The target is a ComK family protein from Acholeplasmataceae.

Target sequence: MKYIINTASGCTVFNQKEETYFITQLTFIKKLCEKHLFTLEGYLKSVKKHLKISYKIPIVINESLILFSTQAFRDYENIWINYANIEKTIFFKNQTKIIFFDKTELTIKITEEQYANIVHKINEIRHYKLSLK

Starting minibinder sequence: MSAAEVIEATSLLPEILAENPGLEPLARRFFRRAIREARPGSRRVLRRHARSVLRRGREIRRRLAQ

Backbone model:
Amino acid sequence: MKYIINTASGCTVFNQKEETYFITQLTFIKKLCEKHLFTLEGYLKSVKKHLKISYKIPIVINESLILFSTQAFRDYENIWINYANIEKTIFFKNQTKIIFFDKTELTIKITEEQYANIVHKINEIRHYKLSLK
Amino acid sequence: MSAAEVIEATSLLPEILAENPGLEPLARRFFRRAIREARPGSRRVLRRHARSVLRRGREIRRRLAQ
């Protein structure tokens, strides 16, 4: 999985192929969490409690599936991106170009600082999970 | 290196520092340089990350000493 966008009729998931669904992006994310045996709501509550992270919380499922949002979860312009599929990033003044391992590109309206904050949150969650082993 | 790249490259540094506490001065110098060279808007997140790395390294070391 690379990223997920909202569409007028639901969402599109970009993997090796584009797949269109008739459910919202957020509903797709909730179903994905449930497939991995947790609820999105329970996950968010736990991260807030234990890590004091409360805004645009990344969803760390496993080492191949680490999802972050570019906007608020209910924002139509929100994009969910799999951090684990990012090969490199190129920063411009007000945008970030993401290059995935298959060499496809996605440009998003976030700054270098915003992206660094996302990576920091992912790191904090990963380390918390490692500390429980 | 971007701030994100610094954070990625140092993700295992707490464990390294816990096993090698004599490397803490080198880690501090690395972070000072990385913060100085970072874009002004990214310095705050790098300072926060550096503090987290050093704190976690000390916490892991204390647990190993028990």
């Amino acid at each position: 999985m690379k990223y997920i966008i909202n569409t007028a009729s639901g969402c599109t998931v970009f993997n090796q192929k584009e797949e269109t669904y008739f459910i919202t992006q957020l509903t797709f994310i909730k179903k994905l969490c449930e497939k991995h045996l947790f609820t999105l709501e329970g996950y968010l509550k736990s991260v807030k409690k234990h890590l004091k992270i409360s805004y645009k919380i990344p969803i760390v499922i496993n080492e191949s599936l680490i999802l972050f949002s570019t906007q608020a979860f209910r924002d139509y312009e929100n994009i969910w991106i799999n951090y684990a599929n990012i090969e490199k990033t190129i920063f411009f003044k007000n945008q970030t170009k993401i290059i995935f391992f298959d060499k496809t590109e996605l440009t998003i309206k976030i700054t270098e600082e915003q992206y660094a904050n996302i990576v920091h949150k992912i790191n904090e969650i990963r380390h918390y999970k490692l500390s429980l082993k | 290196m971007s701030a994100a790249e610094v954070i990625e490259a140092t993700s295992l540094l707490p464990e390294i520092l816990a096993e090698n506490p004599g490397l803490e001065p080198l880690a501090r110098r690395f972070f000072r340089r990385a913060i100085r060279e970072a874009r002004p808007g990214s310095r705050r997140v790098l300072r926060r990350h550096a503090r987290s790395v050093l704190r976690r390294g000390r916490e892991i070391r204390r647990r190993l000493a028990q």

All structures and binding effects described here are computed predictions that have not been tested by experiment.

The first candidate carried G41R/R56K. Binder G41 had only grazed target E113, while R56 formed a salt bridge with target E124 and rested against H127. Predicted affinity rose, and this became the best design so far. K56 preserved both interactions, R41 packed against target E113, and binder S42 gained a hydrogen bond to target E112. A positive side chain beside these glutamates plausibly helped, although the replacements were not tested separately.

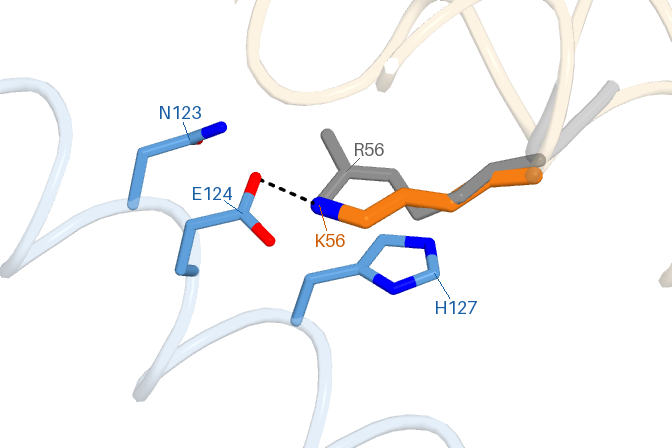
R56K beside target N123, E124 and H127, with the old side chain in gray, the new one in orange and target residues in blue. Throughout, dashed lines are the polar contacts of just the one model drawn; the text goes by what most predictions agree on, which may be fewer bonds.

In S2K/I7V, the binder exchanged a serine lying against target F91 and an isoleucine packed among target A116, V119, H120 and N123. The predicted loss was large. K2 reached target E112 as well as F91, but V7 lost A116 and held N123 only through a backbone hydrogen bond. Packing also receded at binder A4, E8 and V45, suggesting that the interface had loosened.

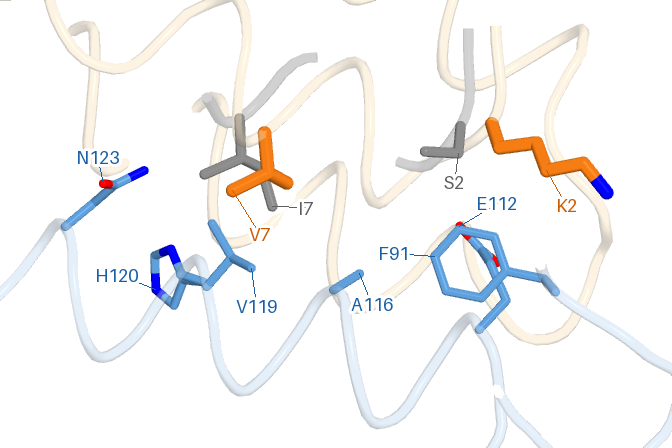
I7V and S2K with target F91, E112, A116, V119, H120 and N123.

S11D/R41G altered a binder serine that brushed target N123 and removed the arginine lying against target E113. Predicted affinity fell. D11 made a salt bridge with target R126 and hydrogen bonds to N123 and H127, but G41 scarcely reached E113. The hydrogen bonds from binder S42 to target E112 and binder E15 to target H127 also disappeared. These losses may have outweighed the new bonds.

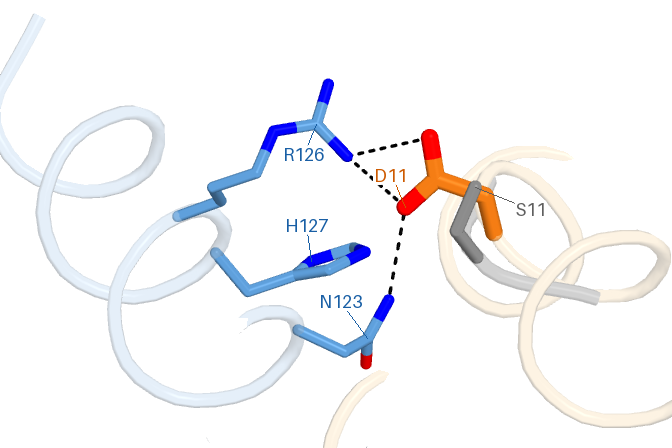
S11D near target N123, R126 and H127.

The next candidate was E8Q/R39H. Binder E8 both hydrogen-bonded to and packed against target Y83, and R39, in a loop, leaned on target E112. A predicted loss followed. Q8 kept the hydrogen bond without the packing, and H39 hardly met E112. Both replacements removed a charge and thinned a contact, so either could have been responsible.

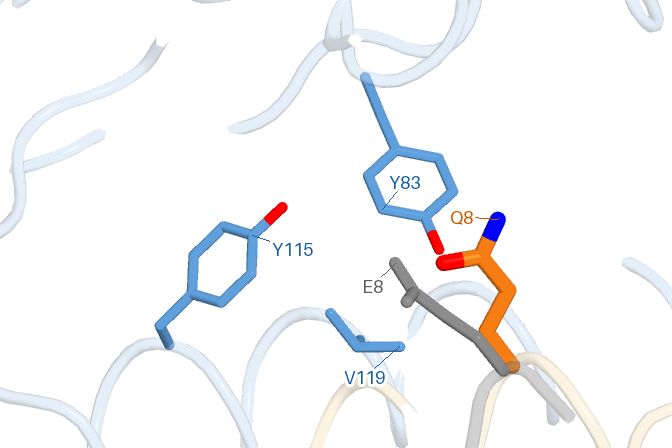
E8Q with target Y83, Y115 and V119.

A4R/I7L changed neighboring sites on the binder's first helix, where A4 sat against target Y115 and V119, and I7 against A116, V119, H120 and N123. Predicted affinity fell sharply, and no reliable bound arrangement emerged. Arginine may have been too bulky for the alanine's place, and leucine's different branching may have fitted poorly.

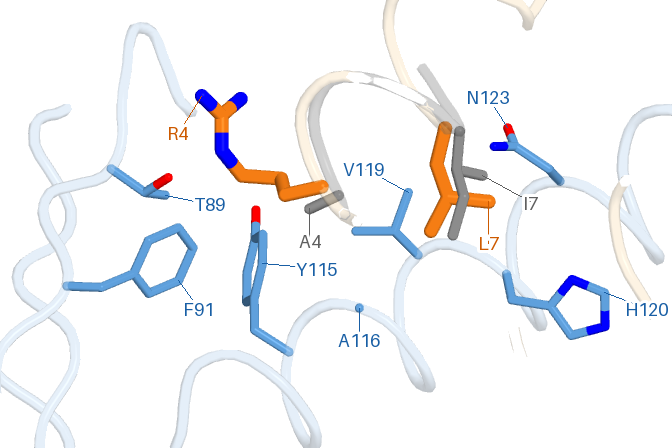
I7L and A4R among target T89, F91, Y115, A116, V119, H120 and N123.

R39Q/K56P replaced the binder arginine on target E112 and the lysine that engaged target E124 and H127. This brought a large predicted loss. Q39 made only marginal contact with E112, and P56 had no lasting target contact. Besides giving up the salt bridge, proline lacks a backbone amide hydrogen and probably disturbed the third helix.

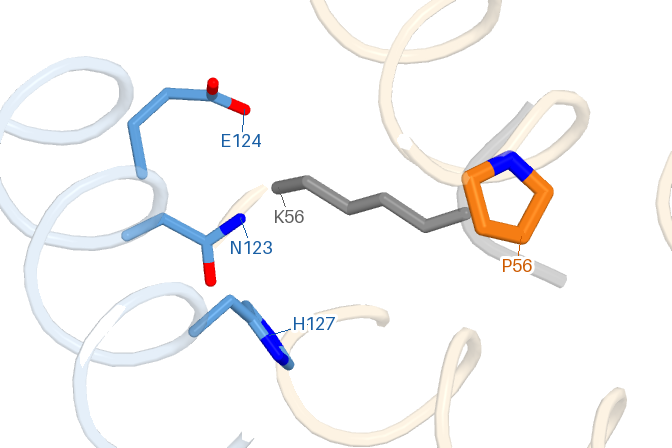
K56P beside target N123, E124 and H127.

Binder S2 lay against target F91, and S42 hydrogen-bonded to target E112, before both were changed in S2N/S42R. Predicted affinity dropped steeply, leaving no dependable model of the complex. Although arginine complements glutamate in charge, it may have been too long for a site that serine already bridged.

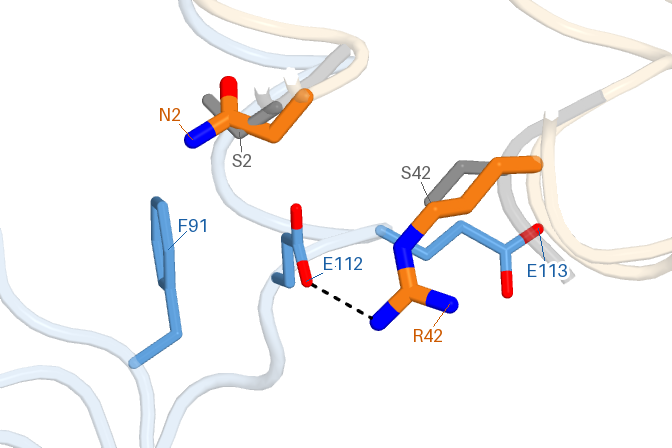
S42R and S2N with target F91, E112 and E113.

H49I/K56I put isoleucine in place of a binder histidine that skimmed target H120 and N123, and of the lysine paired with target E124. The result was a large predicted loss, with the binder's placement uncertain. Isoleucine cannot form a salt bridge, so both hydrophobic replacements likely left a polar target surface poorly matched.

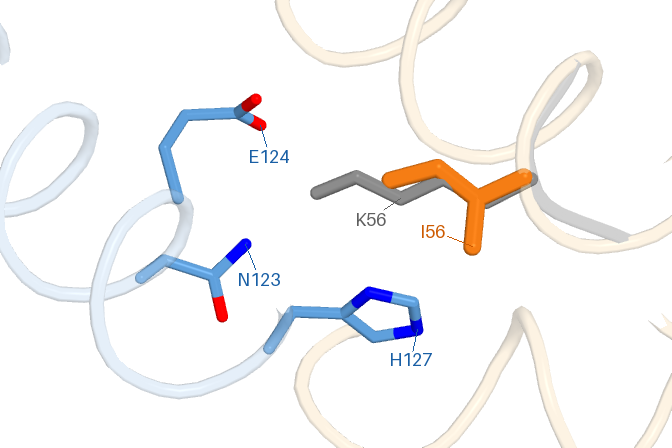
K56I laid onto the earlier design's pose, near target N123, E124 and H127.

V45A/S52F acted on the binder's third helix, where V45 packed against target A116, N117 and H120, and S52 hydrogen-bonded to target E124. Predicted affinity fell a long way. F52 spread across target H120, E124 and H127 without that hydrogen bond, A45 made only glancing contacts, and binder S42 lost its bond to target E112. The added aromatic surface apparently could not compensate.

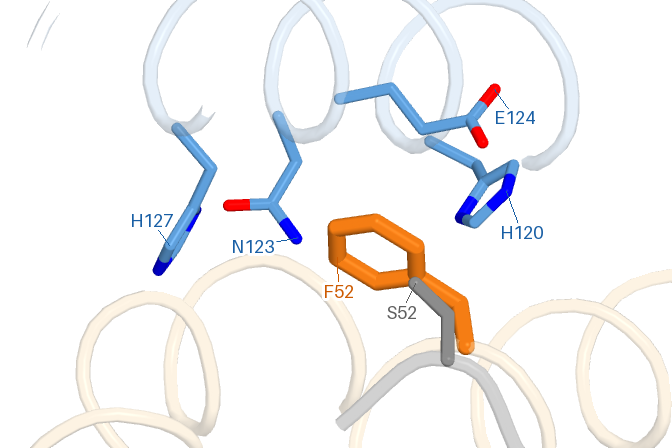
S52F against target H120, N123, E124 and H127.

A4F/K56R enlarged the binder alanine facing target Y115 and V119 and restored arginine opposite target E124 and H127. The predicted loss was severe, and no convincing complex formed in the model. Because R56 had made its salt bridge in the starting design, crowding by F4 was the likelier cause.

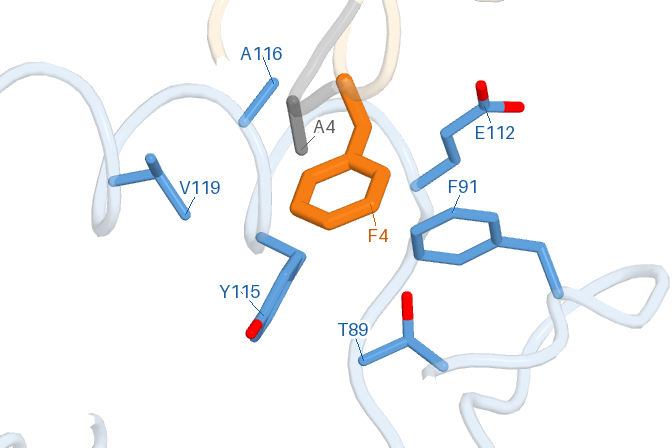
A4F among target T89, F91, E112, Y115, A116 and V119.

In S2Q/E15F, the residues replaced were the binder serine on target F91 and a glutamate hydrogen-bonded to target H127. Predicted affinity declined greatly. Q2 packed on target F91 and E112, and F15 on H127 and L130. Binder S11 and K56 gained hydrogen bonds to H127, while binder A4 lost target V119 and binder I7 lost target N123. This mixed exchange did not clearly explain so large a loss.

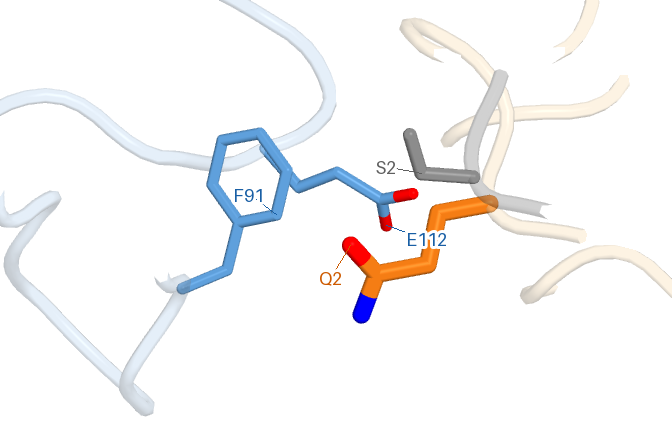
S2Q beside target F91 and E112.

I7T/R41N shortened the binder isoleucine set among target A116, V119, H120 and N123, together with the arginine on target E113. A large predicted loss resulted, and the binding geometry was unresolved. Threonine probably offered too little nonpolar surface, while asparagine lacked arginine's reach and charge.

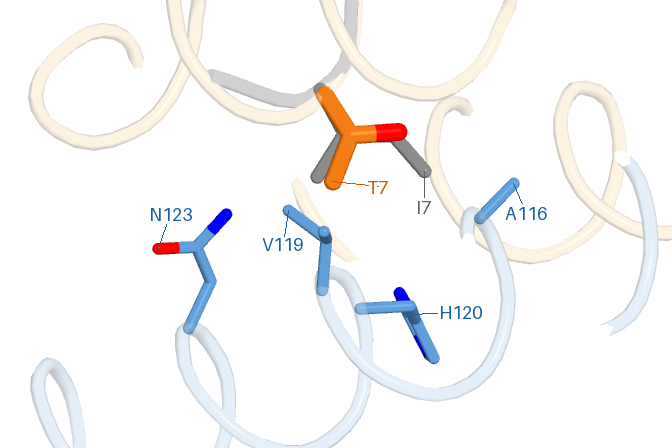
I7T with target A116, V119, H120 and N123.

E8L/S42N changed the binder's hydrogen-bonding partners for target Y83 and E112, respectively. Predicted affinity fell heavily, with no trustworthy bound structure. Leucine cannot accept a hydrogen bond from tyrosine, and asparagine may not have reproduced the geometry of the smaller serine.

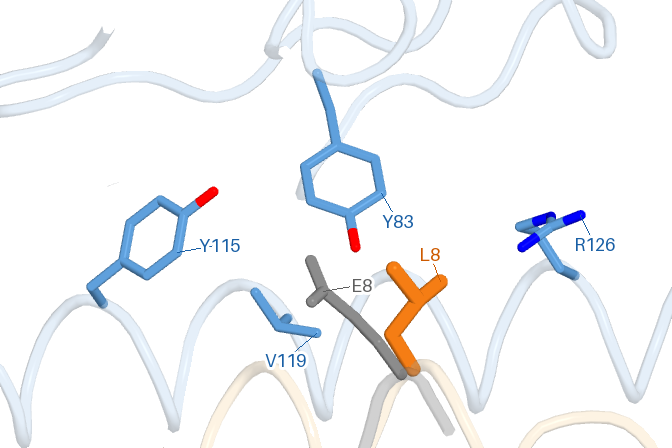
E8L near target Y83, Y115, V119 and R126.

A4I/E8K revisited the binder alanine against target Y115 and V119 and the glutamate on target Y83. Here the predicted loss was large, and the binder found no well-defined position. Like arginine and phenylalanine, isoleucine may have overfilled position 4, though lysine also removed a hydrogen-bond acceptor at position 8.

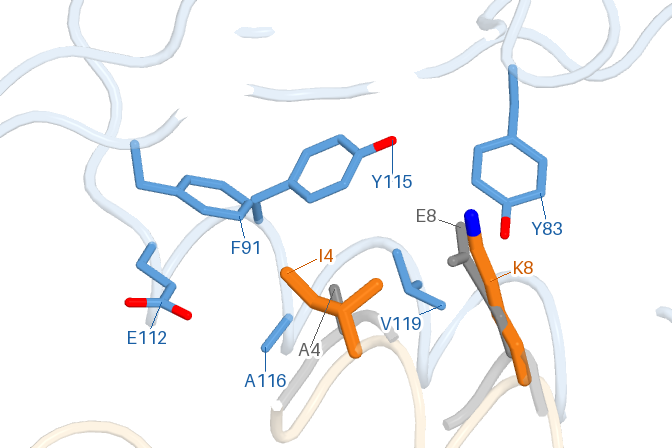
A4I and E8K with target Y83, F91, E112, Y115, A116 and V119.

With E8L/S52K, the binder exchanged the glutamate bonded to target Y83 and the serine bonded to target E124. Predicted affinity sank markedly, and the modeled placement was unreliable. Both candidates containing E8L had now fared this way, consistent with a need for a polar partner at Y83, although neither isolated that replacement.

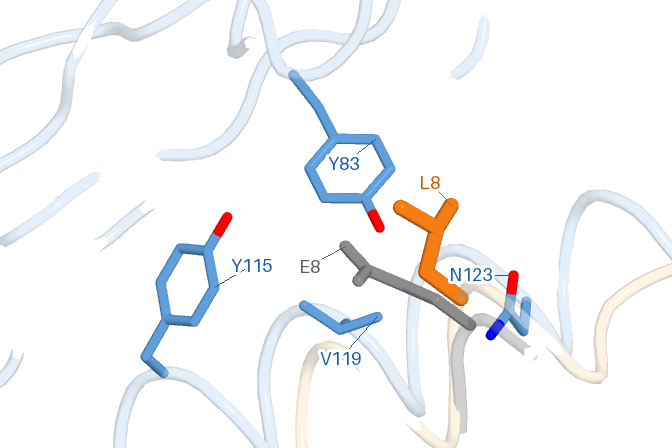
E8L near target Y83, Y115, V119 and N123.

P14L/E15F changed adjacent binder residues at target H127, which the proline packed against and the glutamate hydrogen-bonded to. Predicted affinity rose, making this the best design so far. L14 retained the packing on H127, F15 settled on target L130, and binder S11 and K56 gained hydrogen bonds to H127. Leucine may have favored the helix while phenylalanine covered a hydrophobic residue. Binder A4 and I7 lost the same contacts as in S2Q/E15F, so neither those losses nor F15 alone accounted for the earlier result.

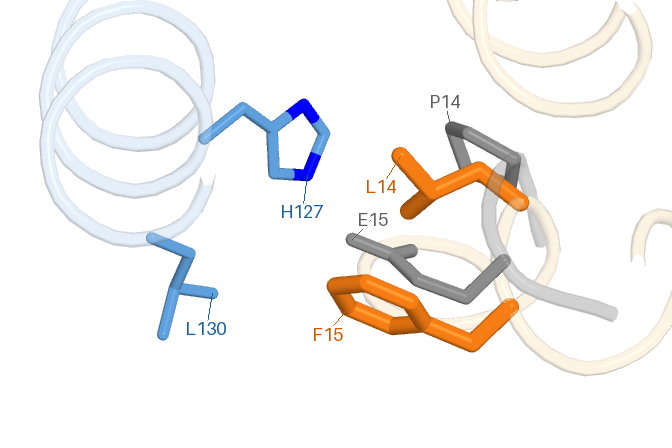
P14L and E15F with target H127 and L130.

S2H/I60L was built on that design, in which binder S2 touched target F91 and E112, and I60 had no persistent target contact. It gave a predicted gain and was carried forward. H2 kept the same partners, and L60 remained without any. The histidine ring may have suited F91, or leucine may have steadied the third helix, but the contacts did not settle the question.

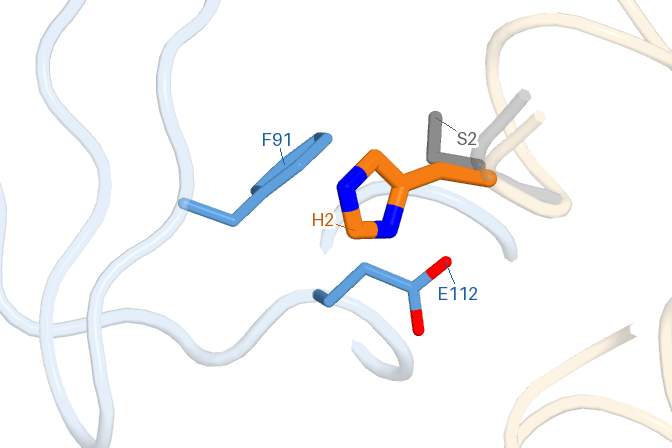
S2H beside target F91 and E112.

R41G/V53L removed the binder arginine on target E113 and enlarged a valine that had no regular target partner. Predicted affinity fell substantially. G41 and L53 only grazed target E113 and H127, respectively. Target E112 gained bonds to binder H2 and R39 but lost those to A3 and S42, suggesting a less favorable seating of this end of the binder.

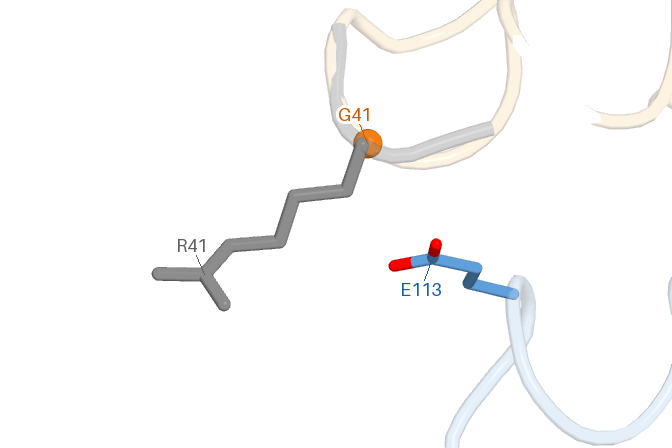
R41G near target E113.

A9K/R41G paired the same removal of arginine from target E113 with a change at a binder alanine that made no sustained target contact. The outcome was a predicted loss. K9 likewise found no partner, and G41 left E113 almost untouched, although binder S11 gained a hydrogen bond to target N123. The lost arginine was the likeliest cause, since every candidate that removed it fared worse.

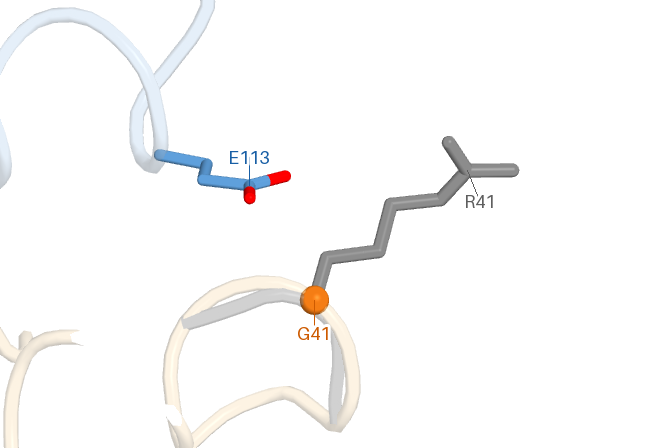
R41G beside target E113.

The best design overall came from the S2H/I60L candidate and differed from the start by S2H/P14L/E15F/G41R/R56K/I60L. Its predicted affinity was far higher than the starting design's, and its interface was modeled with confidence.

Final sequence: MHAAEVIEATSLLLFILAENPGLEPLARRFFRRAIREARPRSRRVLRRHARSVLRKGRELRRRLAQ

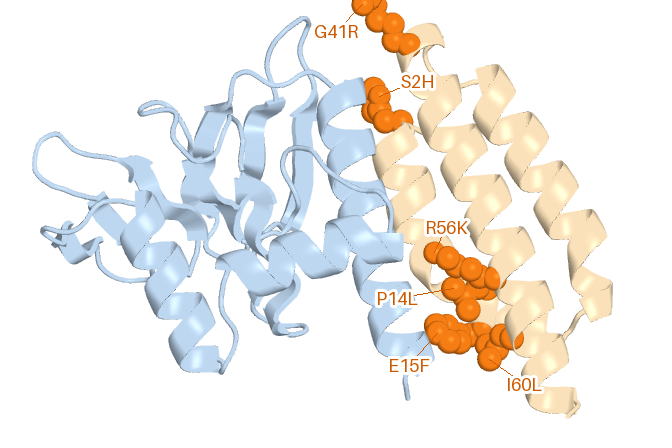
The whole final complex, with the target in pale blue, the binder in pale orange and side chains that differ from the start as orange spheres.

The predictions favor a binder whose first and third helices fit closely along the target helix running from E112 to L130. At the center, they favor a small alanine at binder position 4 against target Y115 and A116, with I7 and V45 supplying branched hydrophobic packing around target A116 and H120. Polar partners surround these: binder E8 for target Y83, and the short serines S42 and S52 for target E112 and E124. The same glutamate-rich surface suits positive binder residues, with R39 at target E112, R41 at E113 and K56 at E124. At the edges, the favored design placed binder H2 against target F91, and L14 and F15 against target H127 and L130.

The predictions argue against bulk at binder position 4, reshaping I7, shrinking V45, enlarging S42 or S52, removing the charges at 8, 39, 41 or 56, and placing proline within the third helix. Because the replacements came in pairs, these preferences are inferences, best supported where several candidates agreed, as at positions 4, 7, 8 and 41.